Nanobody design against a VapC family toxin

The target was a type II toxin-antitoxin system VapC family toxin from Acidobacteriota.

Target sequence: MSILLDTHVFIWAIGGENRLSKTARTLLEDPDEIIFLSAASSWEIAIKWSKGALDLPGNPGTFIPEAIAAARISKLSITIRDSCYVADLPFHHKDPFDRLLIAQAQANDLRIFTNDRSFKKYDVDVFWV

Starting nanobody (VHH), numbered sequentially along the chain: QVQLQESGGGLVQAGGSLRLSCAASGTTINFNNMGWYRQAPGKERELVAGILFRSITSYADSVKSRFTISRDNAKNTVYLQMNSLKPEDTAVYYCAAYGFDGGIMLYWGQGTQVTVSS

Predicted starting complex, target first:
């Protein structure tokens, strides 16, 4: 089962954050694991960067594609079907980016790496980081 | 405060070898994503070699097969082994590391001079 990163786990992995568990780091460092970053996450990052709420080494339009290519993280595009599927999710929380990640994880049979307890309320495979 | 300290630079003859070291000190920042950059006179700083959290290494085409990046996580230290050195490798070499501080931050060392004589 391939991995889908939530947005802050991606930031932590690239930034070398110590709060990732040893087990999470071992899985993310395994070259045989297939890891995805959703366009929903890059969109959220770009918004936060443009508002000054998230620092990056450079413009996300350059930084994110280079970082995912270098780390061999796979791209996950958002389809119209993905975005509409959000309508079928129960309302356990309100974050539109998280809800889209959940919809994509269900549609693509992906395991979400997160430390946000809200993800556990959905019918999705969650790995605590 | 995060600090990166390079060592191992110097003067070497063409065809020779040098090993650069970059020791990180300061906070508990995890340096899983580190790299070596260089800047020659009159040129832009360029990535020479990188090592990422998946132990994925990358190299500039100009140094491929001659340079090797490695990491000792217990010592929080990254190395650049430079073999078959050419005059074109003459530059100030900078260690750089990503770190987390509310976002992704790029930290730089002060640089170490590598001079390759013909």
């Amino acid at each position: 089962m391939s991995i889908l990163l939530d947005t802050h786990v991606f930031i932590w992995a690239i930034g070398g954050e110590n709060r990732l568990s040893k087990t999470a780091r071992t899985l993310l460092e395994d070259p045989d694991e297939i890891i995805f970053l959703s366009a929903a996450s890059s969109w959220e990052i770009a918004i936060k960067w443009s508002k000054g709420a998230l620092d990056l080494p450079g413009n996300p339009g350059t930084f994110i594609p280079e970082a995912i290519a270098a780390a061999r993280i796979s791209k996950l595009s958002i389809t119209i079907r993905d975005s509409c599927y959000v309508a079928d999710l129960p309302f356990h929380h309100k974050d539109p980016f998280d809800r889209l990640l959940i919809a994509q994880a269900q549609a693509n049979d992906l395991r979400i790496f997160t430390n946000d307890r809200s993800f556990k309320k959905y019918d999705v495979d969650v790995f605590w980081v | 405060q995060v600090q990166l300290q390079e060592s191992g630079g110097g003067l070497v003859q063409a065809g020779g070898s040098l090993r650069l070291s970059c020791a990180a000190s300061g906070t508990t920042i995890n340096f899983n994503n580190m790299g070596w950059y260089r800047q020659a006179p009159g040129k832009e700083r360029e990535l020479v070699a990188g090592i990422l959290f998946r132990s994925i290494t990358s190299y500039a085409d100009s140094v491929k097969s001659r340079f090797t990046i490695s990491r000792d996580n217990a010592k929080n230290t990254v190395y650049l082994q430079m073999n078959s050195l050419k005059p074109e490798d003459t530059a100030v070499y900078y260690c750089a590391a990503y770190g987390f501080d509310g976002g992704i931050m790029l930290y730089w060392g002060q640089g170490t001079q590598v001079t390759v004589s013909s």

Every complex described here was modelled, and every binding outcome is a prediction from those models rather than a measurement.

Step 1. Asn32Trp in CDR1 and Gly99Asn in CDR3 together came out far behind the starting design in the prediction. Asn32 had only grazed target Arg25 and Glu29, and Gly99 target Gly15. The variant had no reliable pose, so neither edit could be singled out, and both were dropped.

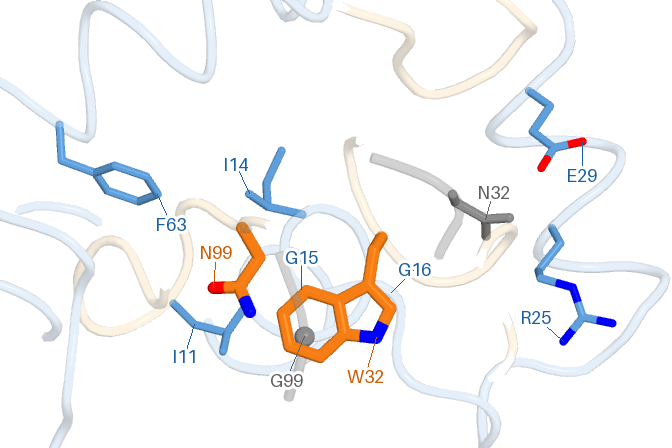
Asn32Trp and Gly99Asn laid onto the earlier pose near target Gly15, Arg25 and Glu29, with old side chains gray, new ones orange and target residues blue. These views use one predicted model apiece and draw its polar contacts as dashes; some don't hold up in repeat predictions, and the text doesn't count them.

Step 2. Gly103Ser, in CDR3, also came out far behind and was dropped. The glycine had lain at the edge of target Leu54 and Asp55, and with serine the binder could not be placed confidently. The loop may need a backbone shape here that glycine adopts more easily.

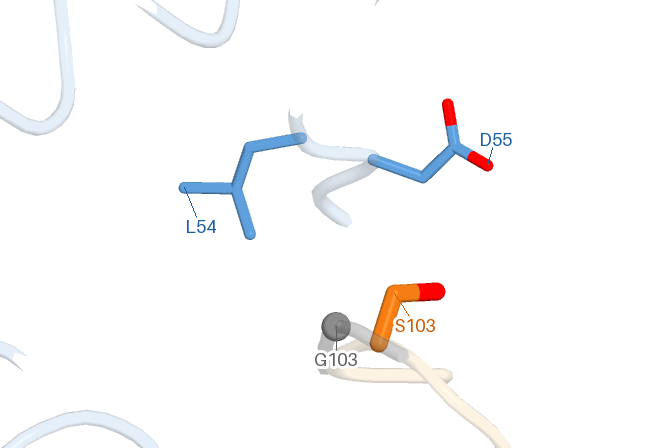
Gly103Ser beside target Leu54 and Asp55.

Step 3. With Asn30Ser in CDR1 and Ile104Leu in CDR3, the design came out far behind in the prediction. Asn30 had rested on target Gly16. Ile104 had packed against target Ile11, Ile14, Gly15, Leu56, Pro57 and Phe63, a largely hydrophobic patch, and shared a backbone hydrogen bond with target Asp55. No dependable pose emerged to show what had changed, and the starting design stayed.

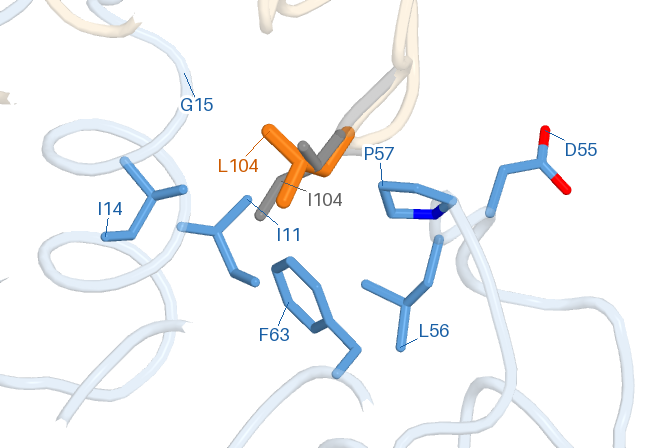
Ile104Leu among target Ile11, Ile14, Leu56, Pro57 and Phe63.

Step 4. Gly99Val came out ahead in the prediction and became the working design. Like the glycine, valine only brushed target Gly15, although binder Phe31 now packed against target Arg25. The local contacts did not explain the gain; a branched residue may have steadied CDR3.

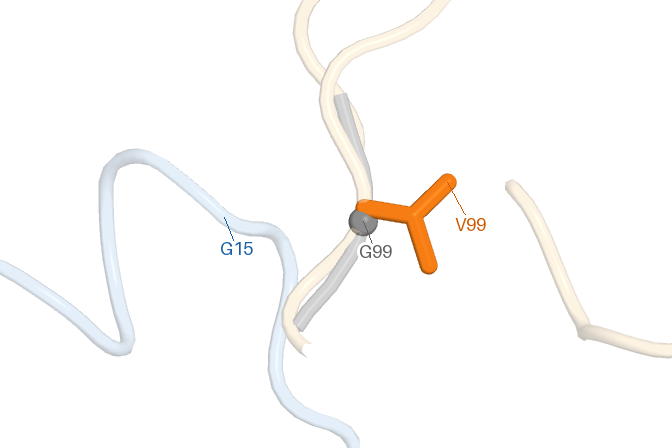
Gly99Val next to target Gly15.

Step 5. Ile104Leu, alone this time, came out far behind the working design. Leucine kept the backbone bond and the packing on target Ile14, Pro57 and Phe63, but lost target Ile11, Gly15 and Leu56. Binder Met105 left target Asp55, while binder Asn33 and Phe53 gained some packing. Leucine branches farther from the backbone than isoleucine, which may have suited this particular pose poorly. Isoleucine stayed.

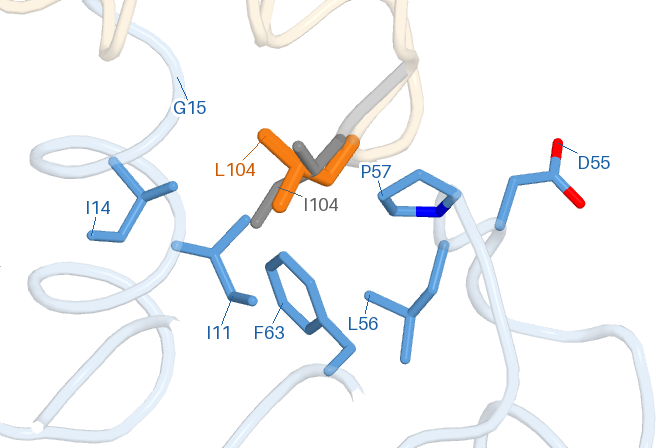
Ile104Leu with target Ile11, Ile14, Gly15, Leu56, Pro57 and Phe63.

Step 6. The CDR2 pair Arg54Ser and Ile56Arg came out ahead, and both edits were kept. Arg54 had hydrogen-bonded to the backbone of target Leu28, Asp30, Glu33, Ala71 and Arg72, while Ile56 had simply packed on target Ala71 and Arg72. The pose shifted, and Arg56 took over all of those bonds except the one to target Leu28, despite sitting near the like charge of target Arg72. Ser54 retained a backbone bond to target Glu29, and framework Leu47 reached target Ala69 and Ala70. Arginine can donate to several backbone carbonyls at once, and it may have served this site better from position 56, though the edits were not separated.

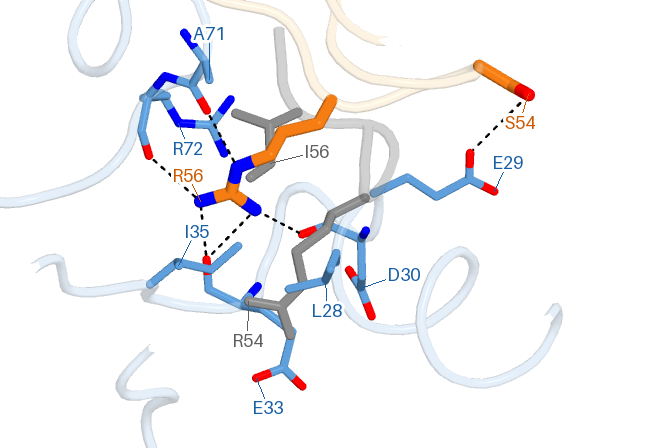
Ile56Arg and Arg54Ser near target Glu29, Asp30, Glu33, Ala71 and Arg72, with the old binder laid onto the new pose.

Step 7. The prediction had Tyr98Met, in CDR3, coming out far behind. The tyrosine had covered target Ile14, Phe63 and Ala67, whereas methionine reached only Phe63, and binder Asn33 also lost its packing on target Ile14. A broad, rigid ring probably spanned this nonpolar surface better than a slim, flexible chain. Tyrosine was retained.

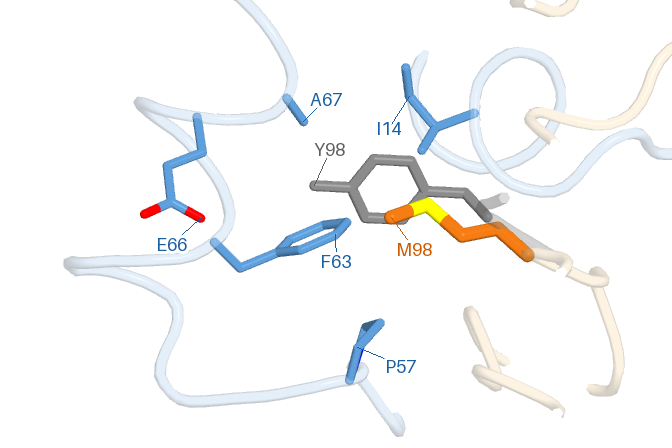
Tyr98Met facing target Ile14, Phe63 and Ala67.

Step 8. Ser55Asp, in CDR2, came out far behind in the prediction and was discarded. The serine had hydrogen-bonded to the backbone of target Glu29. Aspartate hardly met that residue, and binder Ser54 lost its own bond to it. A carboxylate cannot donate a hydrogen bond as a hydroxyl can, and the nearby glutamate may also have repelled it.

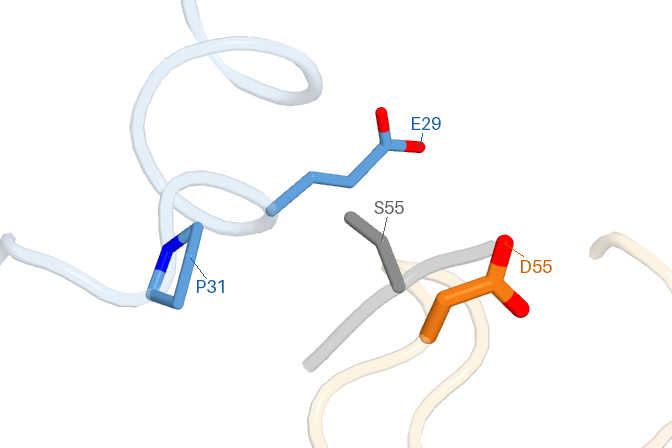
Ser55Asp near target Glu29 and Pro31.

Step 9. Phe31Asn in CDR1 and Phe100Tyr in CDR3 came out ahead together and entered the working design. Phe31 no longer had any lasting contact, whereas Asn31 packed on target Arg25. Tyr100 kept the phenylalanine's packing on target Gly15 and Glu17 and its backbone bond to Gly15, adding packing on target Ile11 and Trp12 and a hydrogen bond to target Arg19. Binder Asn33 also reached target Ala70 and Ala71, and binder Arg56 traded a backbone bond with target Glu29 for a bond to target Leu28. Either edit could have supplied the gain.

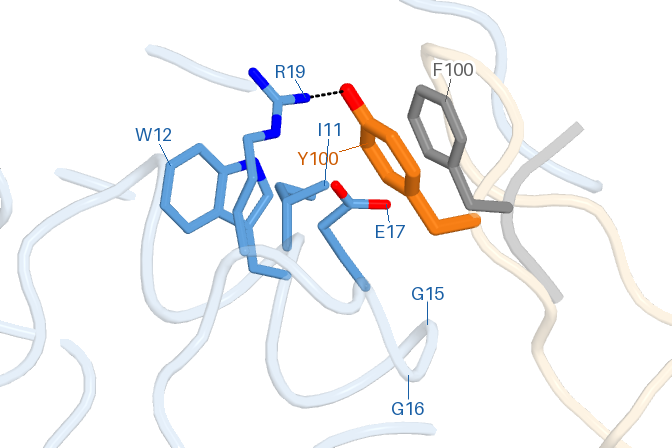
Phe100Tyr against target Ile11, Trp12, Gly15, Glu17 and Arg19.

Step 10. Combining Ile51Val in CDR2 with Gly102Leu in CDR3 gave a design that came out behind in the prediction. Both positions stayed peripheral, 51 near target Ala70 and 102 near target Leu54. Binder Asn33 lost target Ala70 and Ala71, though binder Ser54 and Ile104 gained contacts. These mixed changes offered no clear cause, and neither edit was kept.

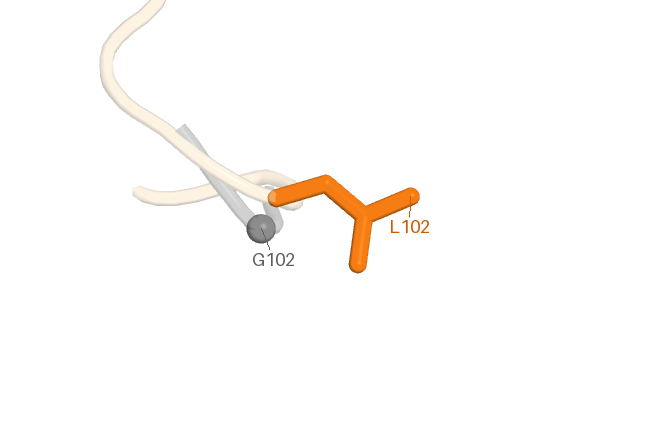
Gly102Leu, with no target residue close enough to be drawn.

Step 11. Asn31Ile and the CDR2 edit Phe53Ser came out behind and were set aside. Isoleucine gave up the asparagine's contact with target Arg25. Phe53 had lain across target Ala13, Leu20, Arg25, Leu28 and Glu29, but serine reached only Glu29, packing on it and bonding to its backbone. Binder Ser54 and Tyr100 each lost a hydrogen bond too. Removing the ring from that broad patch was a plausible cause, but it was not tested alone.

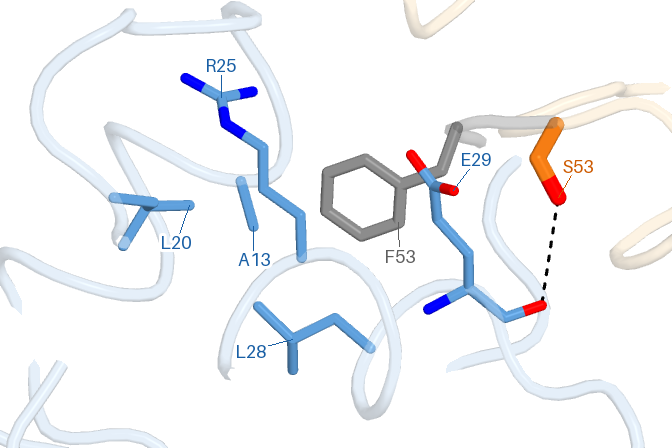
Phe53Ser with target Ala13, Leu20, Arg25, Leu28 and Glu29.

Step 12. Asn33Leu, in CDR1, came out ahead in the prediction and was carried forward. Leucine preserved the backbone bond with target Ile14 and the packing on target Ile14, Ala70 and Ala71, and replaced a hydrogen bond to the backbone of target Ala67 with packing. Binder Ser58 gained contact with target Ala70, and binder Ile104 with target Ile14, while binder Asn32 and Tyr98 each lost a contact. A site lined by isoleucine and alanines probably suited a hydrocarbon side chain better than an amide.

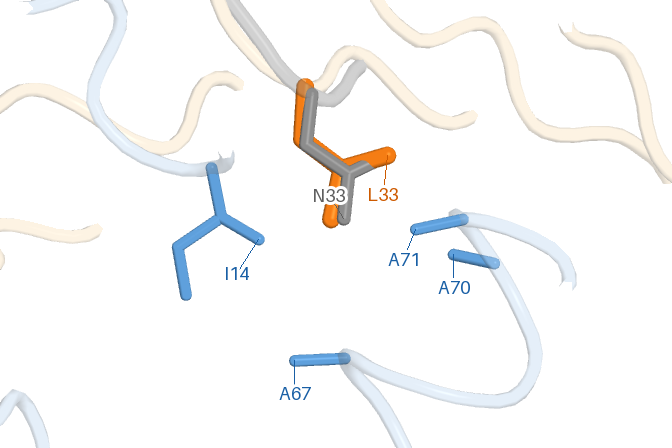
Asn33Leu among target Ile14, Ala67, Ala70 and Ala71.

Step 13. Ile104Leu, on the current working design, came out level in the prediction. Leucine held all of the isoleucine's contacts and added target Leu56. Binder Tyr98 gained target Ile14 and Pro57, while binder Tyr100 lost its bond to target Arg19. The contrast with step 5 suggested that tolerance for leucine depended on the pose and the surrounding residues. Isoleucine remained.

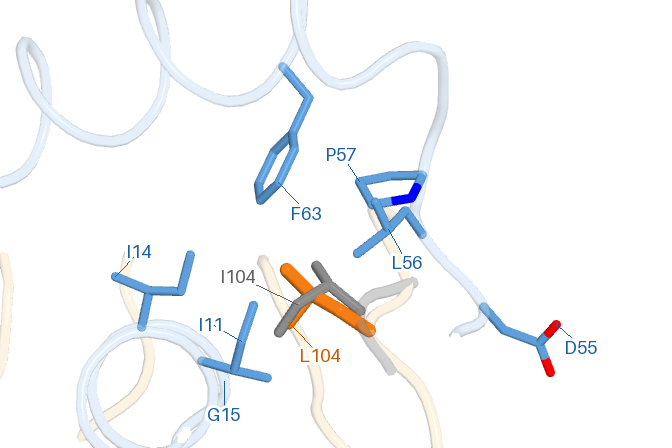
Ile104Leu beside target Ile11, Ile14, Leu56, Pro57 and Phe63.

Step 14. Ser54Glu with Tyr100Met came out about even, leaving the working design unchanged. Glu54 kept the backbone bond to target Glu29 but not the serine's second bond. Met100 lost target Trp12 and Arg19, yet still packed on target Ile11, Gly15 and Glu17 and bonded to the Gly15 backbone. The lost contacts appeared dispensable, unless the edits offset each other.

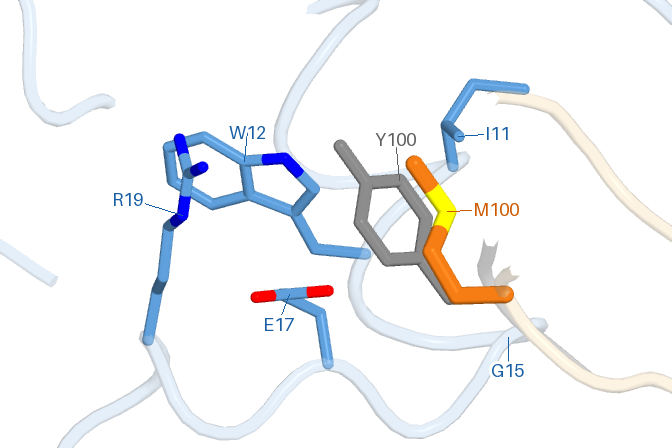
Tyr100Met near target Ile11, Trp12, Gly15, Glu17 and Arg19.

Step 15. For Tyr100Met with Ile104Leu, the prediction again came out level, and neither was adopted. Met100 packed only on target Ile11 and Gly15. Leu104 exchanged target Ile11 for Leu56, and binder Tyr98 gained target Ile14 and Pro57. Both edited residues kept their backbone bonds, which may have mattered more here than the exact side chains.

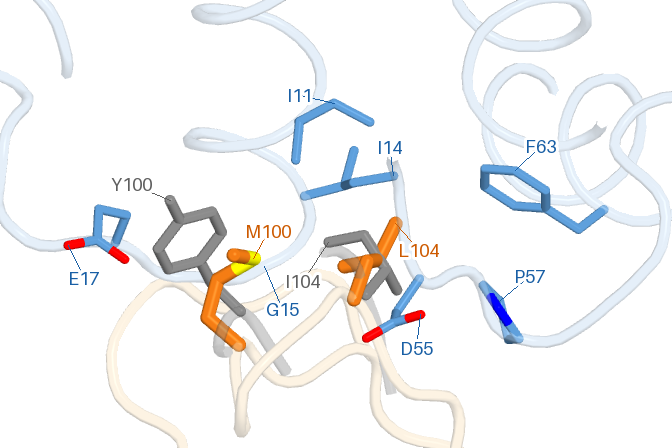
Ile104Leu and Tyr100Met with target Ile11, Gly15, Asp55, Pro57 and Phe63.

The best design overall was that of step 12, carrying Phe31Asn, Asn33Leu, Arg54Ser, Ile56Arg, Gly99Val and Phe100Tyr. It came out far ahead of the start in the prediction, with a confidently modelled interface.

Final sequence: QVQLQESGGGLVQAGGSLRLSCAASGTTINNNLMGWYRQAPGKERELVAGILFSSRTSYADSVKSRFTISRDNAKNTVYLQMNSLKPEDTAVYYCAAYVYDGGIMLYWGQGTQVTVSS

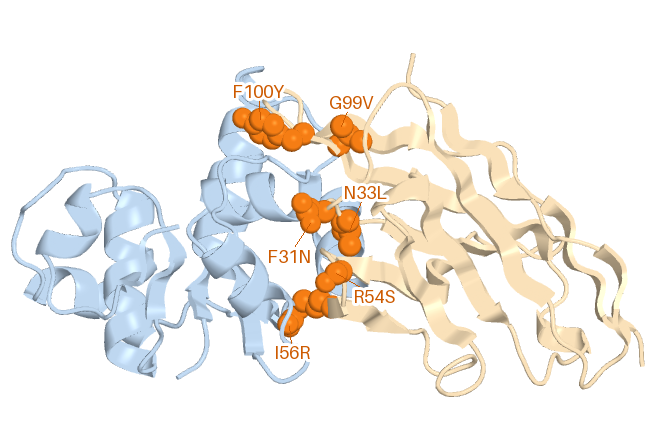
The whole final complex, with the target pale blue, the binder pale orange and side chains that differ from the start as orange spheres.

The predictions favored a binder that covered the target's nonpolar surface: leucine at binder position 33 against target Ile14, Ala67, Ala70 and Ala71, a ring at 98 over target Phe63 and Ala67, and probably a ring at 53 over target Ala13, Leu20 and Leu28. Binder positions 100 and 104 combined hydrophobic packing with backbone bonds to target Gly15 and Asp55. Tyrosine or methionine served at 100, and isoleucine was the safer choice at 104, where leucine was tolerated only in the later background. Valine was preferred to glycine at 99, despite making little contact.

On the polar side, the predictions favored a binder arginine, best placed at 56 with serine at 54, bonding to the backbone of target Leu28, Asp30, Glu33, Ala71 and Arg72, along with a small hydrogen-bond donor at 55 for target Glu29. They argued against aspartate at binder position 55, methionine at 98 and serine in place of Gly103.